# Reading side-chain replacements in a minibinder for Cmr5

The target is the CRISPR type III-B/RAMP module-associated protein Cmr5 from Gammaproteobacteria: MAKKHKPAGPPKYRKDAPATQPPAAVSVSRDLPPSPSAREEPRDRGTPEQQRARFALDRIKALAEEWRNDLKTQKEFNSHASAMPFMIRANGLGQTAAFYRRKGTDHVYYRLYALLGDWLAQAERPFDGKPDLLAAITQSEQDAYLAAQIESLLFLDWVKKLASAFLAREDEADEGGVAS

The starting binder has 70 residues: DDLEDEVYKKLKRLLRENGLSEDFAQIAYFALYLIAEAAGDPSEEAAEEALKNPEVQRRILEAVRRAASQ

The site is mostly helical, with a nonpolar stretch around target F86, M87 and F99 and charged or polar residues such as E76, H80, R102 and K103. The binder meets it chiefly through helix 2. None of these binders has been made or assayed, so all structures and binding effects are predictions.

Every replacement is in the binder, and each mutant is compared with the baseline, the best design so far.

## Q to P at position 26

What does proline do early in helix 2?

Result: The mutant outperforms the starting design by a wide margin in silico and becomes the baseline. Like glutamine, P26 rests against target S79 and H80, and it also reaches A83. Proline's rigid ring often suits a helix's first turn and may steady this one.

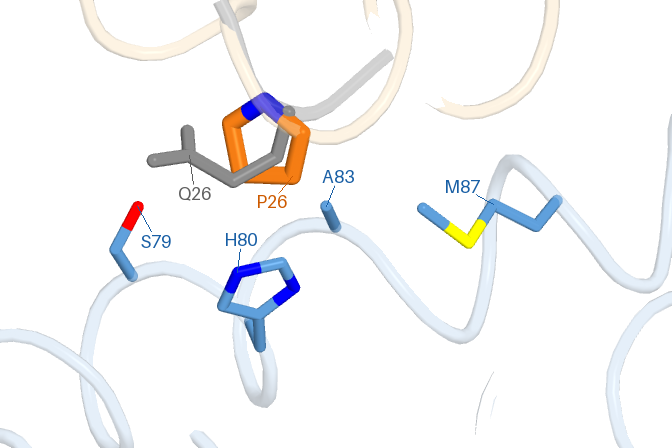
Q to P at position 26 beside target S79, H80, A83 and M87, with the old side chain gray, the new orange and the target blue. These views use one predicted model apiece and draw its polar contacts as dashes; only those that persist from model to model count as bonds in the text.

## L to V at position 32

Does a smaller, branched side chain matter midway along helix 2?

Result: It underperforms in silico and is dropped. Neither residue keeps contact with the target. Binder Q70 gains a hydrogen bond to target R89 while binder E4 loses packing against target K103, but neither shift clearly explains the outcome.

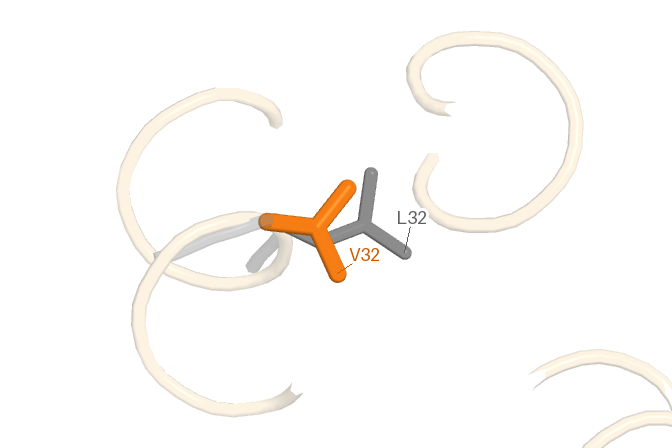
L to V at position 32, with no target residue near enough to draw.

## D to P at position 23

How does proline fare in the loop before helix 2?

Result: In silico, this mutant underperforms, and the baseline stands. Binder D23 lies near the like-charged target E170, whereas proline makes no lasting contact. Removing repulsion ought to help, so the cost may lie in the loop's shape.

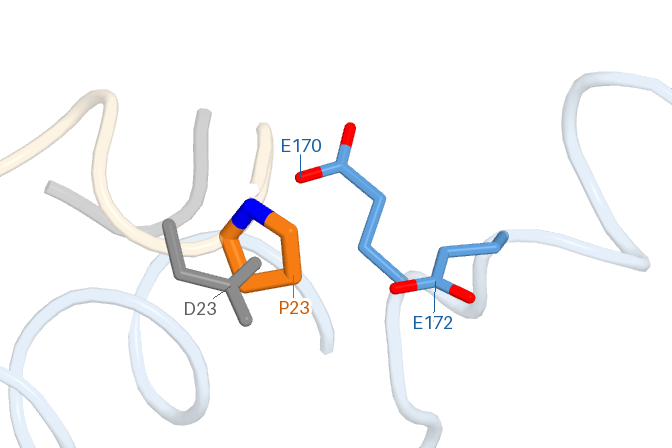
D to P at position 23, with target E170 and E172.

## P to Q at position 26, L to M at 34, P to D at 42, E to S at 49

What happens when glutamine returns alongside three other replacements?

Result: The combination underperforms heavily in silico and is discarded. Binder Q26 hydrogen-bonds to target H80 but loses A83. Binder M34 sits more firmly against target N91 and Q95, D42 grazes target R102, and position 49 stays clear. Losing proline 26 is the likely cost, given the first mutant.

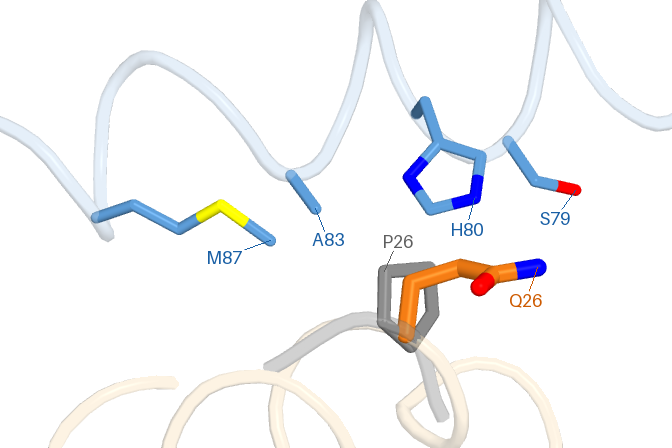
P to Q at position 26, with target S79, H80, A83 and M87.

## Y to K at position 8, L to V at 32, Y to W at 33, A to M at 63

What comes of changing helices 1, 2 and 4 together?

Result: This mutant outperforms the baseline in silico, and all four replacements carry forward. Binder K8 trades tyrosine's hydrogen bonds to target H80 and Y109 for a salt bridge with E76. The broader W33 ring adds target A98 to F99 and R102. Binder M63 reaches target F86, which alanine does not, and binder R66 joins it. Charge pairing and fuller nonpolar coverage plausibly help, though no replacement can be credited alone. V32, unfavorable by itself earlier, remains out of contact.

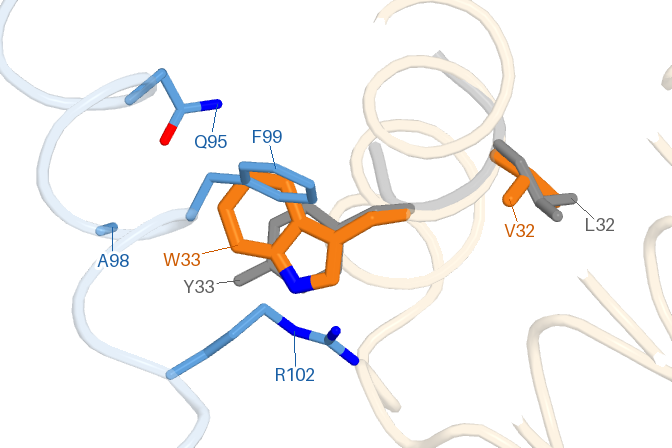
Y to W at position 33 and L to V at 32, with target Q95, A98, F99 and R102.

## K to Y at position 8, Y to F at 29, W to A at 33, R to Y at 66

What follows from redistributing the aromatic rings?

Result: The design underperforms sharply in silico and is set aside. Binder Y8 cannot keep the salt bridge to target E76. Lacking a hydroxyl, binder F29 loses the hydrogen bonds to target R102 and K103; both it and A33 retain only target F99. Binder Y66 still meets target F86. The thinner coverage around F99 probably contributes.

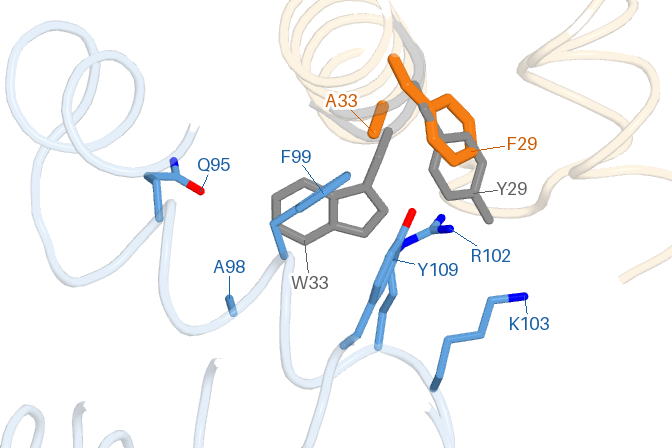
Y to F at position 29 and W to A at 33, with target Q95, A98, F99, R102, K103 and Y109.

## A to V at position 67

What do two extra carbons do in helix 4?

Result: In silico, the mutant underperforms by a large margin, leaving the baseline in place. Valine touches target F86 as alanine does, but binder I27, M63 and R66 all lose that ring. The branched side chain seems to crowd its neighbors away.

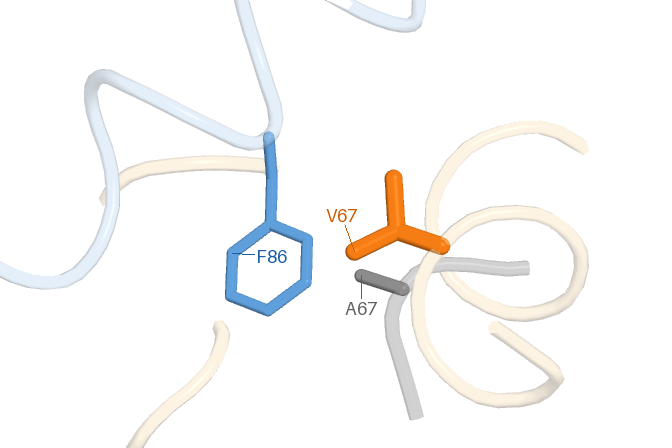
A to V at position 67, with target F86.

## K to M at position 8, P to K at 26, E to L at 37, S to A at 43

How does the binder respond when its charges move?

Result: It underperforms severely in silico, and nothing is kept. Neutral M8 gives up the salt bridge to target E76, which binder K26 takes over. L37 loses a faint contact with target Q95, and position 43 stays uninvolved. Binder Y29 also loses its hydrogen bonds to the target. The relocated bridge apparently cannot offset the other changes.

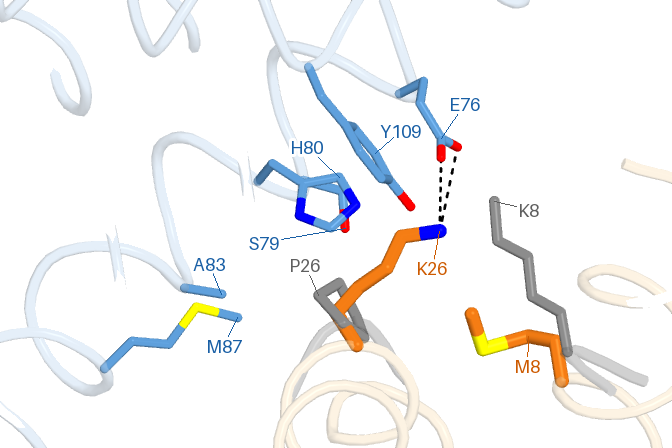
P to K at position 26 and K to M at 8, with target E76, S79, H80, A83, M87 and Y109.

## I to V at position 27

Does one carbon fewer matter here in helix 2?

Result: Valine underperforms isoleucine in silico, so I27 stays. Isoleucine spans target A83 and F86, while valine reaches only A83. New hydrogen bonds from helix 1 do not appear to repay the lost nonpolar contact.

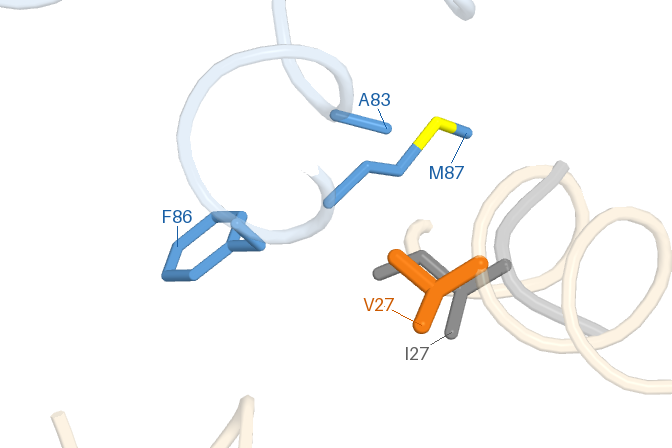
I to V at position 27, with target A83, F86 and M87.

## P to Y at position 26

What about an aromatic ring in place of proline?

Result: This mutant underperforms greatly in silico and is not retained. Tyrosine keeps target S79 and H80 and adds A83, which proline no longer reaches in this baseline. Touching A83 is therefore not enough; proline's advantage more likely lies in its compactness or backbone constraint.

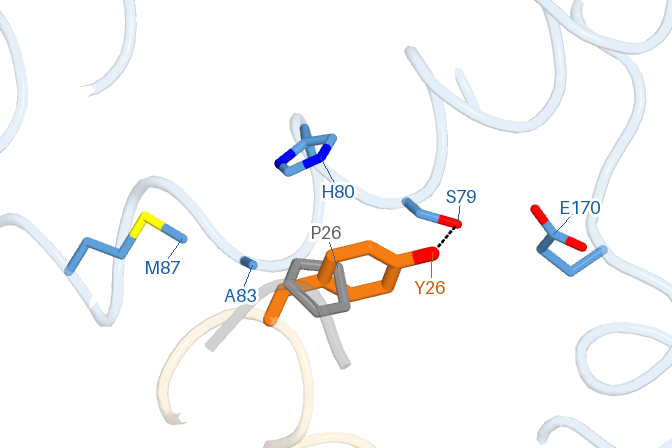
P to Y at position 26, with target S79, H80, A83, M87 and E170.

## F to Y at position 30, E to W at 44, M to I at 63, R to Y at 66

What happens with these replacements across helices 2, 3 and 4?

Result: The set underperforms drastically in silico and is dropped. No reliable binding arrangement emerges, so only the old contacts offer clues. Binder F30 nestles among target M87, N91, T96 and F99, where a hydroxyl may fit poorly. Tryptophan cannot reproduce binder E44's salt bridges to target R102 and K103, and the other replacements alter partners of target F86.

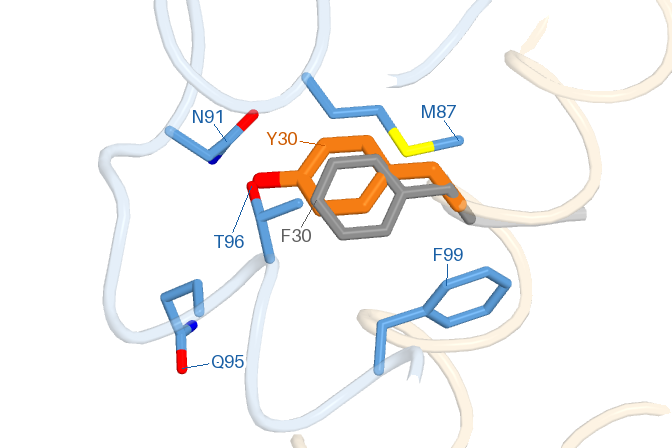
F to Y at position 30, overlaid on the baseline's pose, with target M87, N91, Q95, T96 and F99.

## I to R at position 27, L to D at 34, E to K at 37, M to Q at 63

How do polar and charged substitutes fare in helices 2 and 4?

Result: They underperform by a wide margin in silico, and the baseline holds. The mutant's placement is too uncertain to assign contacts. In the baseline, binder I27 and M63 cover target F86, while L34 and, faintly, E37 meet target Q95. Burying polar groups in place of nonpolar ones is probably costly.

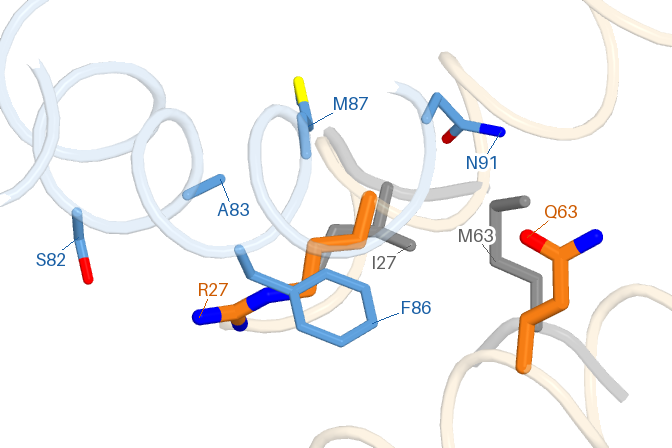
I to R at position 27 and M to Q at 63, with target S82, A83, F86, M87 and N91.

## Y to K at position 29, P to K at 42, R to L at 66, A to L at 67

What do two lysines and two leucines bring?

Result: In silico, the mutant underperforms heavily and is discarded. Again, no dependable pose is found. Binder Y29 and, loosely, P42 adjoin target R102, whose positive charge could repel lysine. The leucines replace partners of target F86, including position 67, where even valine appears too bulky.

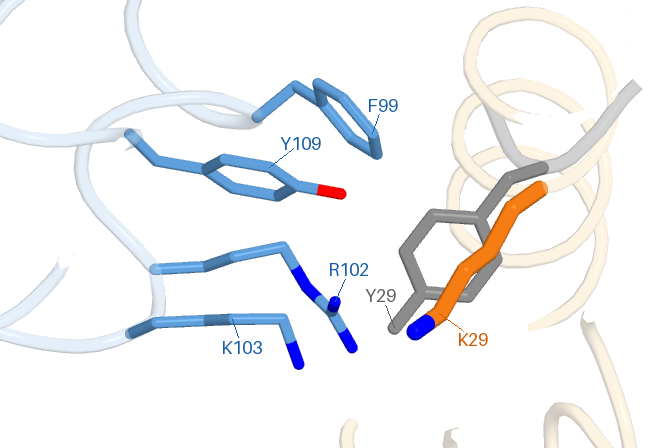
Y to K at position 29, overlaid on the baseline's pose, with target F99, R102, K103 and Y109.

## I to L at position 27, E to Q at 37, E to R at 44, A to G at 67

What follows when a charge reversal accompanies three subtler changes?

Result: The design underperforms sharply in silico, so none carries forward. Binder R44 loses glutamate's salt bridges to target R102 and K103, plausibly a major cost. Binder L27 shifts from target A83 to M87 while keeping F86, G67 only brushes target F86 and A90, and Q37 still skims target Q95.

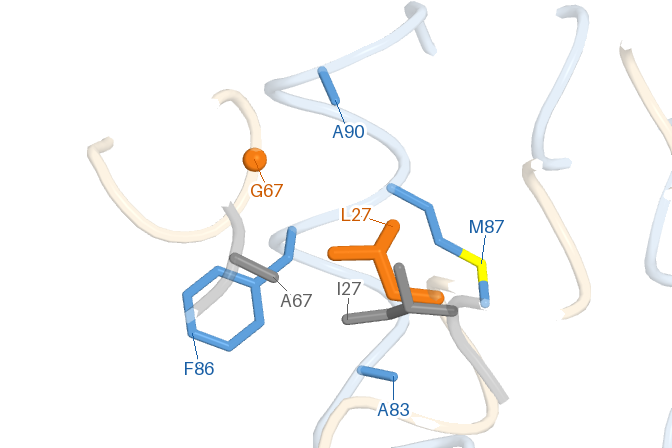
I to L at position 27 and A to G at 67, with target A83, F86, M87 and A90.

## P to E at position 26, F to Y at 30, E to D at 44, L to V at 51

How does an acid at 26 fare with three conservative replacements?

Result: This mutant underperforms greatly in silico and is set aside. Binder E26 hydrogen-bonds to target S79 and H80, D44 preserves the salt bridges, and position 51 stays off the interface. However, binder Y30 loses target T96, and binder K8 loses target E76. Proline's removal may again contribute.

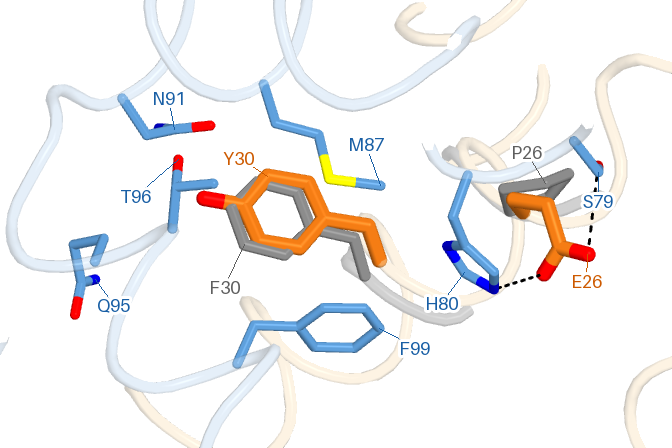
F to Y at position 30 and P to E at 26, with target S79, H80, M87, N91, Q95, T96 and F99.

## What the predictions favor for Cmr5

The best design carries K8, P26, V32, W33 and M63. It far outperforms the start in silico, with a confidently predicted interface: DDLEDEVKKKLKRLLRENGLSEDFAPIAYFAVWLIAEAAGDPSEEAAEEALKNPEVQRRILEMVRRAASQ

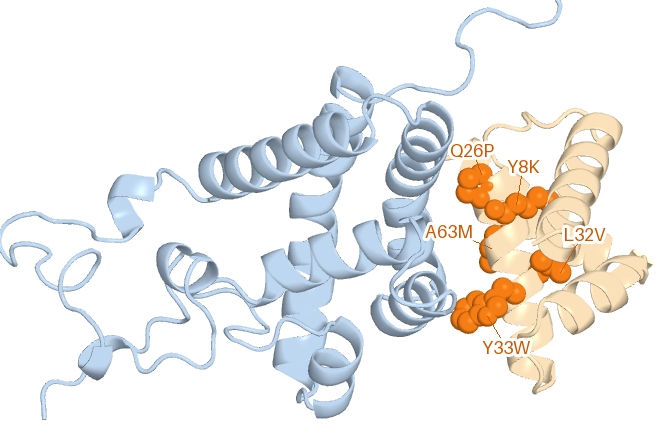
The final complex, with the target pale blue, the binder pale orange and side chains that differ from the start as orange spheres.

Single replacements give the clearest lessons. The predictions favor binder proline at 26 against target S79 and H80, isoleucine at 27 spanning target A83 and F86, and a small alanine at 67 that leaves binder M63 and R66 room beside F86.

Evidence from combined replacements is less direct. It favors an aromatic face of binder Y29, F30 and W33 around target F99, with Y29's hydroxyl available for hydrogen bonds. Complementary charges flank it: binder K8 for target E76, and an acid at binder 44 for target R102 and K103.

The predictions argue against giving up proline 26, putting proline at 23, enlarging position 67, making the nonpolar core polar, or facing target R102 and K103 with positive charge.